The binder covers a helical surface of YslB, an uncharacterized protein from Bacillus subtilis, where methionines, leucines and aromatic side chains lie among charged ones. The binder itself is a three-helix miniprotein of 67 residues. All structures and outcomes here come from computation, not from measurements of affinity.

Target sequence: MKSKFEASIDNLKEIEMNAYAYELIREIVLPDMLGQDYSSMMYWAGKHLARKFPLESWEEFPAFFEEAGWGTLTNVSAKKQELEFELEGPIISNRLKHQKEPCFQLEAGFIAEQIQLMNDQIAESYEQVKKRADKVVLTVKWDMKDPV

Starting binder: SRFVTEQKAILTRILKVLYGFSDEMIKMISGKIDNYLERVENNSSQEGVDFFKKVLAAFNSYIDAIS

In silico complex, binder last:
């Protein structure tokens, strides 16, 4: 029979299980399972996720990131064929502190596919981890020469 | 094994529902899922295996609730 202390801890874990379990799968299970394919598979997954949740404009990305628990996203540059965002917050800080090679390809793929769907032009994204600044820079670029 | 079969079904569901994995992606990585779960089963203590099952089961219940 579990102690009163152990039962209390199990209950608290269940209350917050989604956040804890999501991070466990994302940062421990998936990298170990996929090995060298982890980054590319996450980018593909992000693109597929964007198709399931299409947004109307990039101004909606920050709200989606908050709802999804992906962190606080801020637009810092908007150019003719390029957008730049900064991603930060407690979940980001935790990953940067504890992961040797933190990966944000899920978010990058999501953004790339959203922009591609919005503009009908090929778009690609990449992340740049800024550990000292405690943030990640997400950049999306698209090519106007090859539309629909 | 029974562990691999049962946990694969749950893990696959988690990946599709919460991480956006397509059926095509699951098919592509099916062997990697098997190998990973075999490593968990063979290389973890019984306590570790039980914890892993508990986490996946909690996720599965969460997905049922939001379905």

Each mutant is made from the running best, initially the starting binder, and compared with it. Replacements carry forward only where stated.

Problem: What does changing the binder's tyrosine 62 to histidine do?

Solution: Predicted binding is slightly improved, and this mutant becomes the running best. In helix 3, the tyrosine rests against target Asn18, whereas the histidine only grazes target Tyr22. These contacts do not explain the gain.

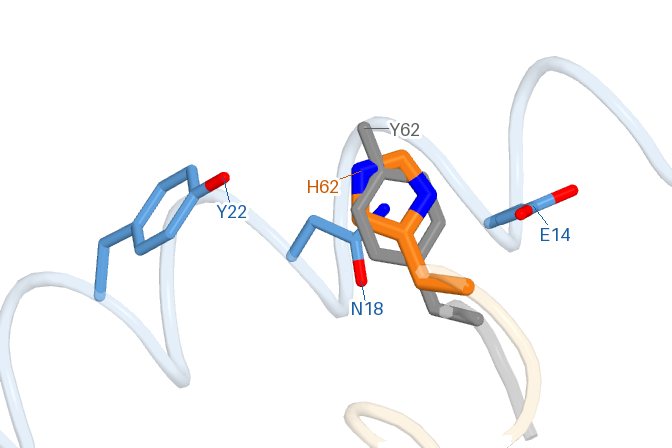
Tyrosine 62 to histidine, with the old side chain gray, the new one orange, and target Glu14, Asn18 and Tyr22 blue. Only one of the repeated predictions is pictured each time, with dashes for its possible hydrogen bonds; only those that persist from model to model count as bonds in the text.

Problem: How does leucine 18 to isoleucine fare together with glycine 20 to phenylalanine?

Solution: Predicted binding is essentially unchanged. In helix 1, Ile18 sits more fully against target Tyr22 than the leucine does. In the loop, Phe20 keeps glycine's backbone hydrogen bond to target His48 and reaches target Phe5 and Leu49. Binder Lys16 loses its backbone hydrogen bond to target Lys52, perhaps offsetting the added packing.

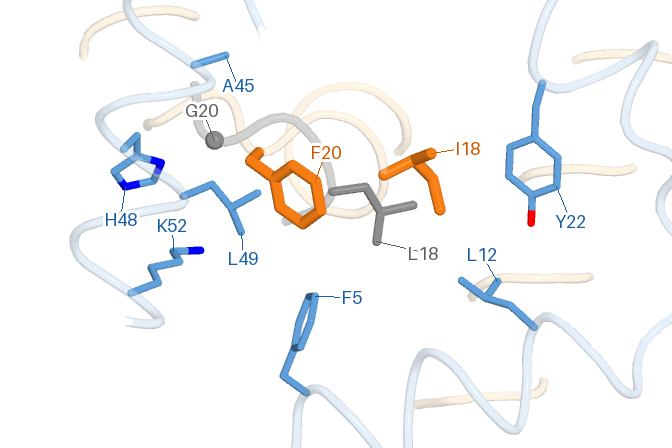
Leucine 18 to isoleucine and glycine 20 to phenylalanine, with target Phe5, Tyr22, His48, Leu49 and Lys52.

Problem: What follows from phenylalanine 59 to asparagine?

Solution: The modelled interface improves, and Asn59 is carried forward. The helix 3 phenylalanine lies against target Ala21, Tyr22 and Ile25, while asparagine touches Ala21 and hydrogen-bonds to its backbone. Binder Phe51 and Val55 gain contacts with target Leu24 and Ile25, respectively, so a smaller side chain may let the helix settle better.

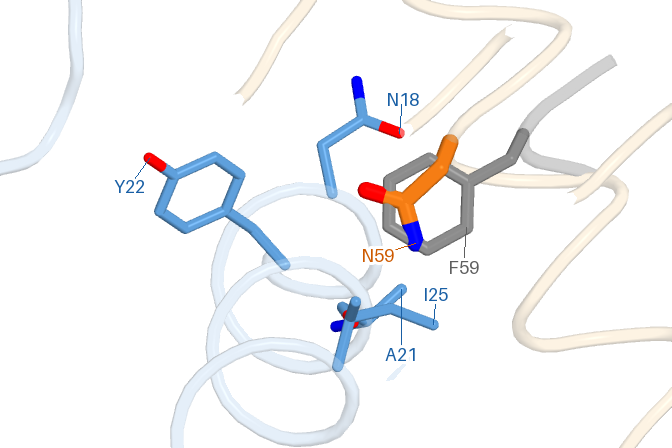
Phenylalanine 59 to asparagine, with target Asn18, Ala21, Tyr22 and Ile25.

Problem: What is the effect of serine 30 to aspartate plus asparagine 35 to aspartate?

Solution: The mutant scores about level with the running best. Neither helix 2 position has a lasting contact with the target before or after, which probably leaves the new charges with little to do.

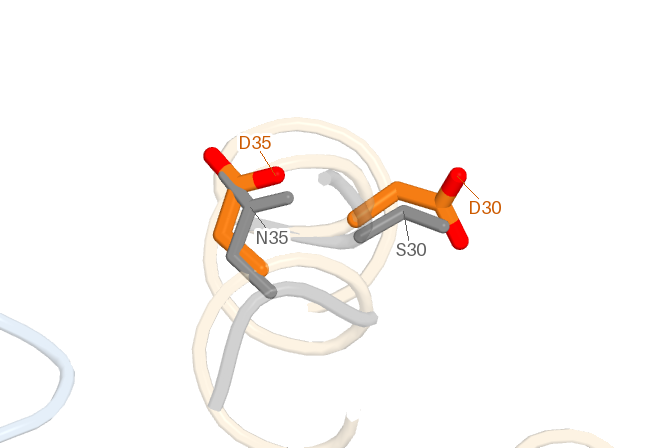
Serine 30 to aspartate and asparagine 35 to aspartate, with no target residue near enough to draw.

Problem: How does the design respond to valine 17 to tryptophan?

Solution: Predicted binding is weaker. The helix 1 valine brushes target Leu49, but tryptophan finds no consistent partner on the target. Its bulky ring may be hard to accommodate at this edge of the interface.

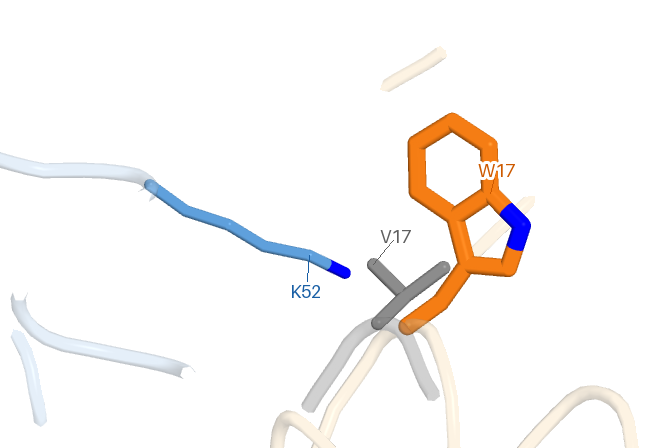
Valine 17 to tryptophan, with target Lys52.

Problem: What happens with arginine 39 to lysine?

Solution: Predicted binding is about the same. The helix 2 arginine forms a salt bridge with target Asp32, which lysine does not maintain despite its matching charge. The bridge seems to contribute little, as is common for ion pairs that compete with water.

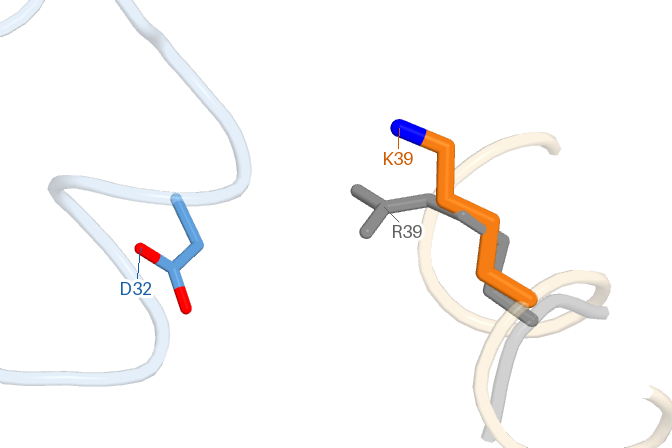
Arginine 39 to lysine, with target Asp32.

Problem: Where does phenylalanine 21 to arginine leave the design?

Solution: It is a far poorer predicted binder. The loop phenylalanine nestles against target Met42 and Ala45, and with arginine the binder cannot be placed reliably at all. A likely cause is the cost of pushing a charge into a nonpolar patch.

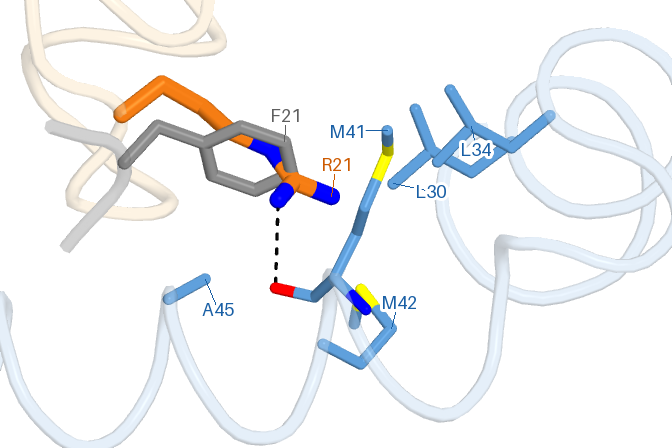
Phenylalanine 21 to arginine, with target Leu30, Leu34, Met41, Met42 and Ala45.

Problem: What comes of isoleucine 33 to tyrosine?

Solution: Predicted binding is slightly reduced. Both side chains meet target Met33 from helix 2. Nearby, binder Arg39 trades its salt bridge with target Asp32 for a hydrogen bond to that residue's backbone. The larger ring may nudge the helix, though the contacts give no clear cause.

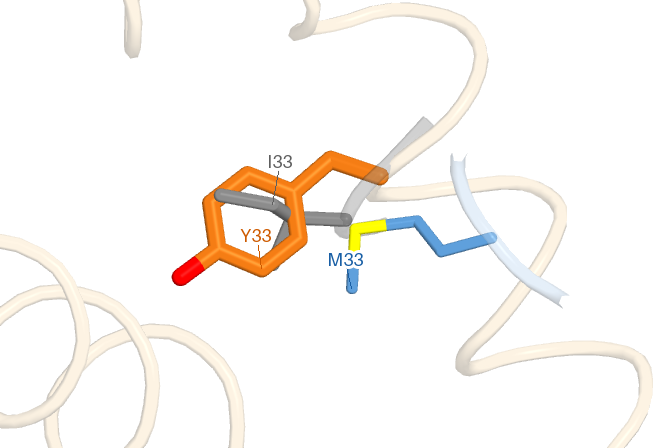
Isoleucine 33 to tyrosine, with target Met33.

Problem: How does glycine 20 to leucine perform alongside phenylalanine 52 to glutamate?

Solution: The modelled interface deteriorates sharply. Leu20 keeps the loop's backbone hydrogen bond to target His48 and adds packing with target Phe5, Ile9, Leu49 and Phe53. Position 52, in helix 3, only skims target Val29 either way. Elsewhere, binder Phe21 loses target Met42, and binder Phe51 loses target Leu24. Glutamate may disturb the binder's own hydrophobic packing, but neither replacement is tested alone.

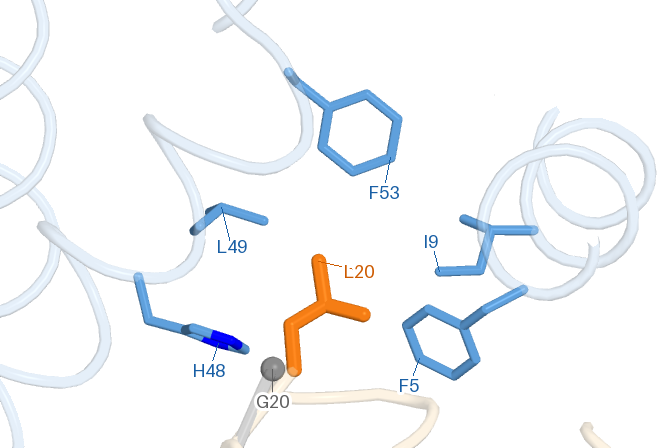
Glycine 20 to leucine, with the old binder laid onto the new pose and target Phe5, Ile9, His48, Leu49 and Phe53.

Problem: What does phenylalanine 21 to valine do?

Solution: This mutant scores below the running best. Valine gives up the ring's packing against target Met42 and Ala45 and makes only glancing contact with target Ala45 and His48. Nonpolar character alone seems insufficient here, since the side chain also needs reach.

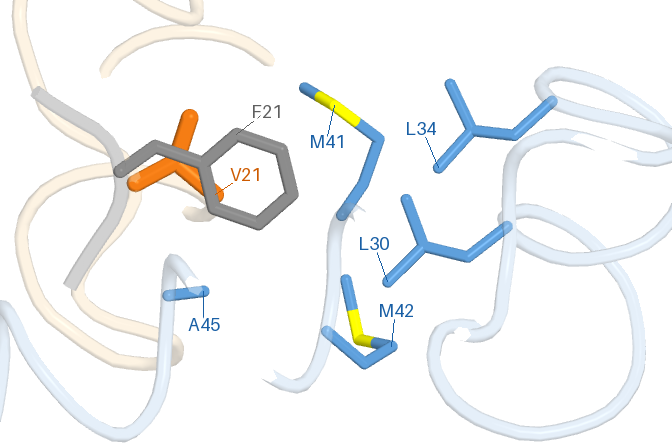
Phenylalanine 21 to valine, with target Leu30, Leu34, Met41, Met42 and Ala45.

Problem: How does asparagine 59 to aspartate compare?

Solution: Predicted binding is practically unchanged. Aspartate still touches target Ala21, adds target Ile25, and is modelled with a hydrogen bond to the backbone of target Tyr22 instead of Ala21. Its similar size may matter more than its charge.

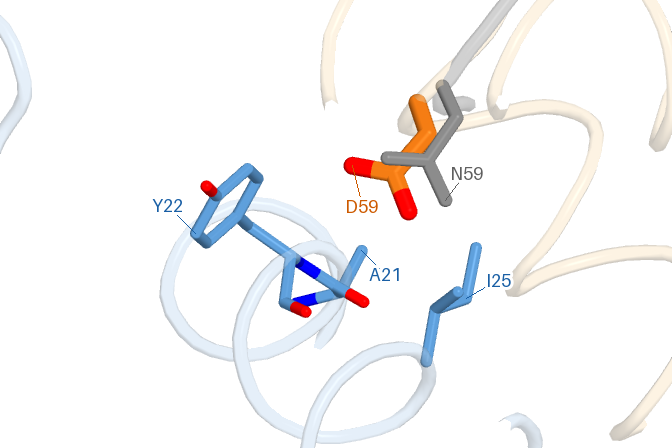
Asparagine 59 to aspartate, with target Ala21, Tyr22 and Ile25.

Problem: What results from glutamate 24 to arginine with asparagine 59 to valine?

Solution: The pair scores about the same as the running best. Position 24, in helix 2, has no steady partner on the target in either form. Val59 lacks asparagine's hydrogen bond but fits against target Ala21, Tyr22 and Ile25. That bond therefore looks dispensable, although the paired replacement limits the inference.

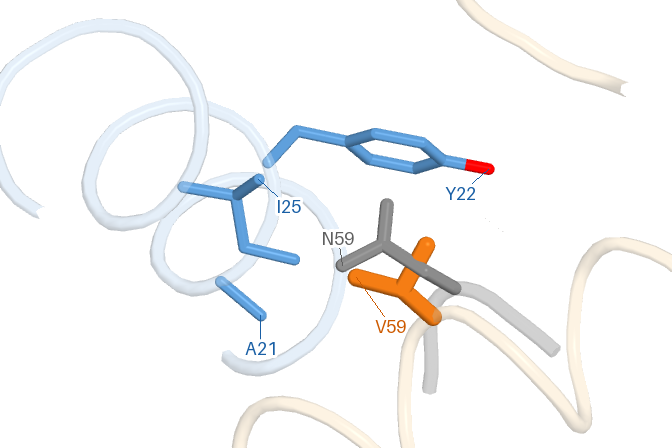
Asparagine 59 to valine, with target Ala21, Tyr22 and Ile25.

Problem: What is the outcome of leucine 11 to methionine?

Solution: Predicted binding hardly moves. The helix 1 leucine lightly touches target Ile25 and Met33, while the longer, flexible methionine settles against Met33. Other contacts are both gained and lost, with no evident net benefit.

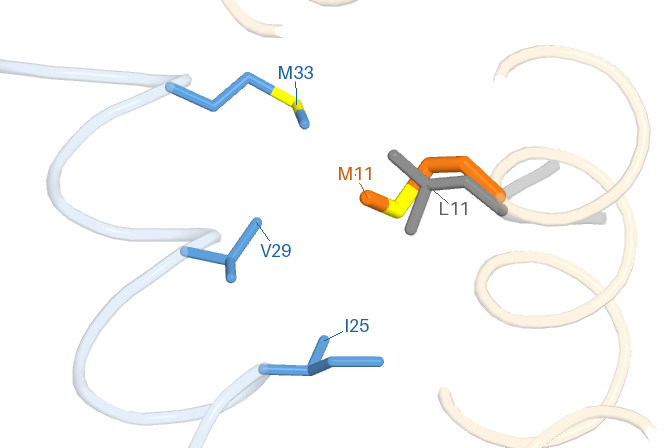
Leucine 11 to methionine, with target Ile25, Val29 and Met33.

Problem: How does phenylalanine 51 to isoleucine turn out?

Solution: It is a comparable predicted binder. This helix 3 position loses its packing with target Leu24, while binder His62 gains a hydrogen bond to target Asn18. Either the two changes balance or the ring's contact is worth little.

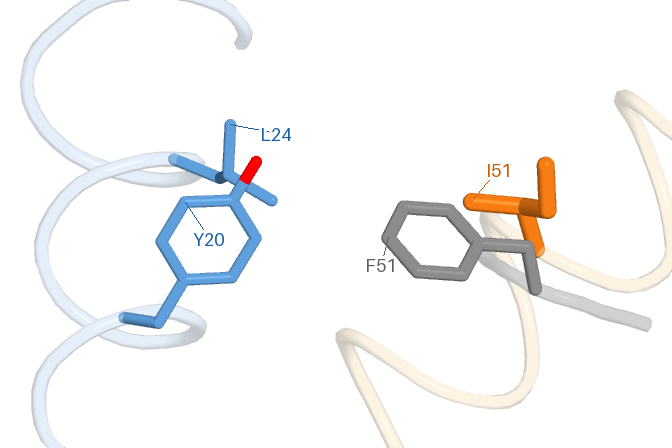
Phenylalanine 51 to isoleucine, with target Tyr20 and Leu24.

Problem: What happens on changing lysine 16 to aspartate?

Solution: Predicted binding is effectively unchanged. The helix 1 residue keeps its backbone hydrogen bond to target Lys52, and the reversed charge adds a salt bridge to it. The cost of shedding water may cancel that attraction.

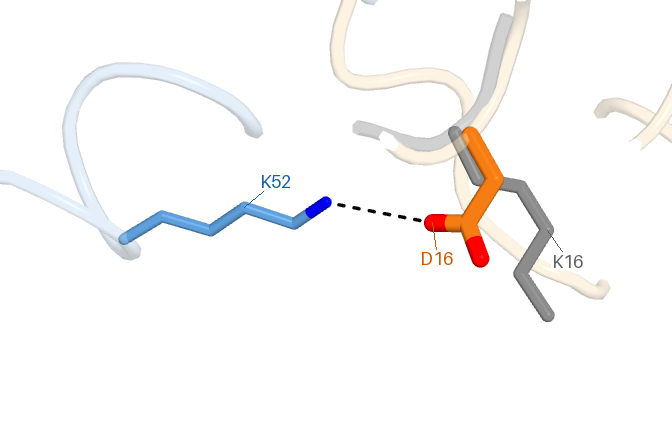
Lysine 16 to aspartate, with target Lys52.

Problem: What does methionine 25 to isoleucine bring?

Solution: Predicted binding is reduced. From helix 2, methionine spans target Met41, Trp44 and Ala45, but isoleucine retains only Trp44. The shorter, branched side chain probably cannot follow this surface as methionine does.

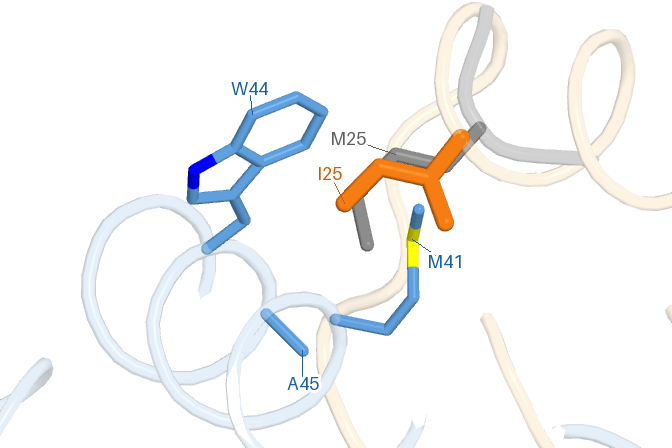
Methionine 25 to isoleucine, with target Met41, Trp44 and Ala45.

Problem: How does serine 30 to aspartate fare alone?

Solution: The mutant scores roughly level with the running best. Neither side chain engages the target steadily, in agreement with the earlier double aspartate mutant.

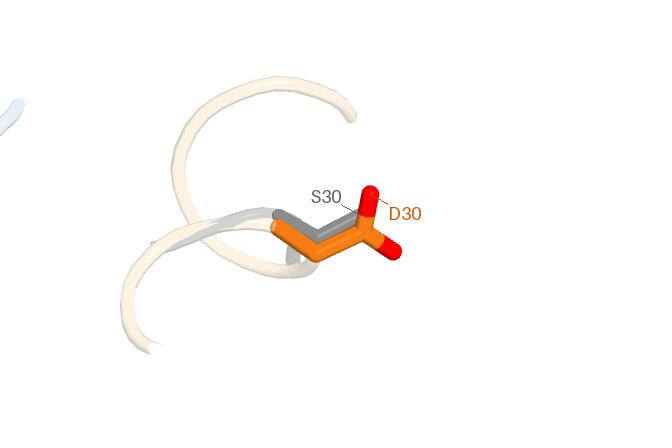
Serine 30 to aspartate, with no target residue within drawing distance.

Problem: What follows from tyrosine 19 to phenylalanine with valine 55 to alanine?

Solution: Predicted binding is slightly stronger, and both replacements enter the running best. In helix 1, Phe19 loses tyrosine's hydrogen bonds to the backbone of target Tyr22 and Arg26. It still lies against target Tyr22, Ile25, Arg26 and Leu30, and now also meets target Met42 and Leu106. In helix 3, Ala55 keeps valine's contact with target Ala21 but gives up Leu24 and Ile25. A ring without a hydroxyl may suit this largely nonpolar pocket, or alanine may ease the fit, but the credit cannot be separated.

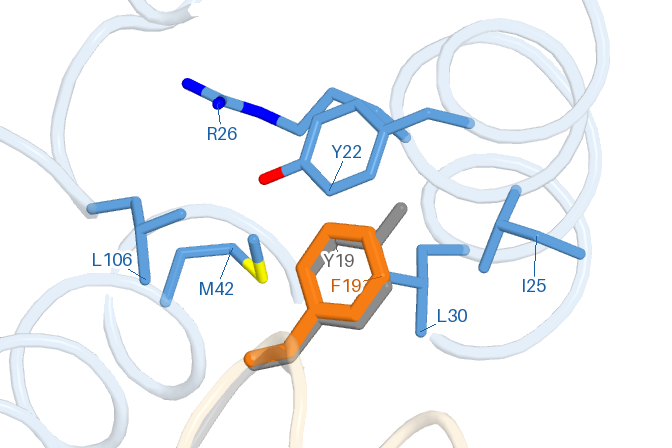
Tyrosine 19 to phenylalanine, with target Tyr22, Ile25, Arg26, Leu30, Met42 and Leu106.

Problem: What does histidine 62 to tyrosine do in this setting?

Solution: Predicted binding is about unchanged, so His62 stays. Histidine now has no persistent target contact, and tyrosine only brushes target Asn18 and Glu67. The slight earlier advantage of histidine is not evident in this background.

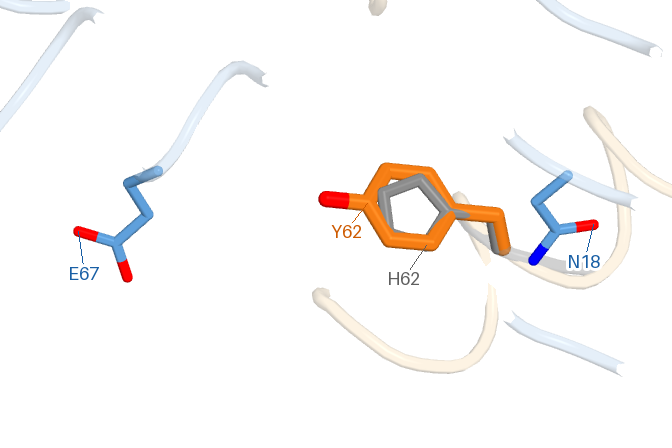
Histidine 62 to tyrosine, with target Asn18 and Glu67.

The overall best design combines tyrosine 19 to phenylalanine, valine 55 to alanine, phenylalanine 59 to asparagine and tyrosine 62 to histidine. It is a far better predicted binder than the start, and its interface is modelled with confidence.

Final binder: SRFVTEQKAILTRILKVLFGFSDEMIKMISGKIDNYLERVENNSSQEGVDFFKKALAANNSHIDAIS

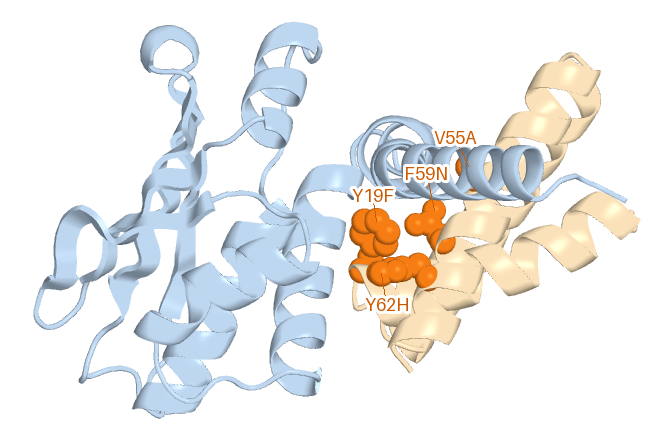
The final complex, with the target pale blue, the binder pale orange and the side chains that differ from the start as orange spheres.

Against this target, the predictions favor well-fitted nonpolar side chains around the binder's first loop. These are an aromatic ring at 19 for the pocket around target Ile25 and Leu30, phenylalanine at 21 against target Met42 and Ala45, and a long, flexible methionine at 25 across target Met41, Trp44 and Ala45. Binder Leu15, Ile29, Ile33 and Tyr36 extend the packing, while the backbone at binder positions 16 and 20 hydrogen-bonds to target Lys52 and His48. Facing target Ala21, a compact residue is favored at 59, and alanine is accommodated at 55.

The predictions disfavor a charged or short residue at binder position 21, isoleucine at 25, bulky rings at 17 and 59 and, mildly, at 33, and leucine at 20 combined with glutamate at 52. Adding or removing the salt bridges tested makes little difference to predicted binding.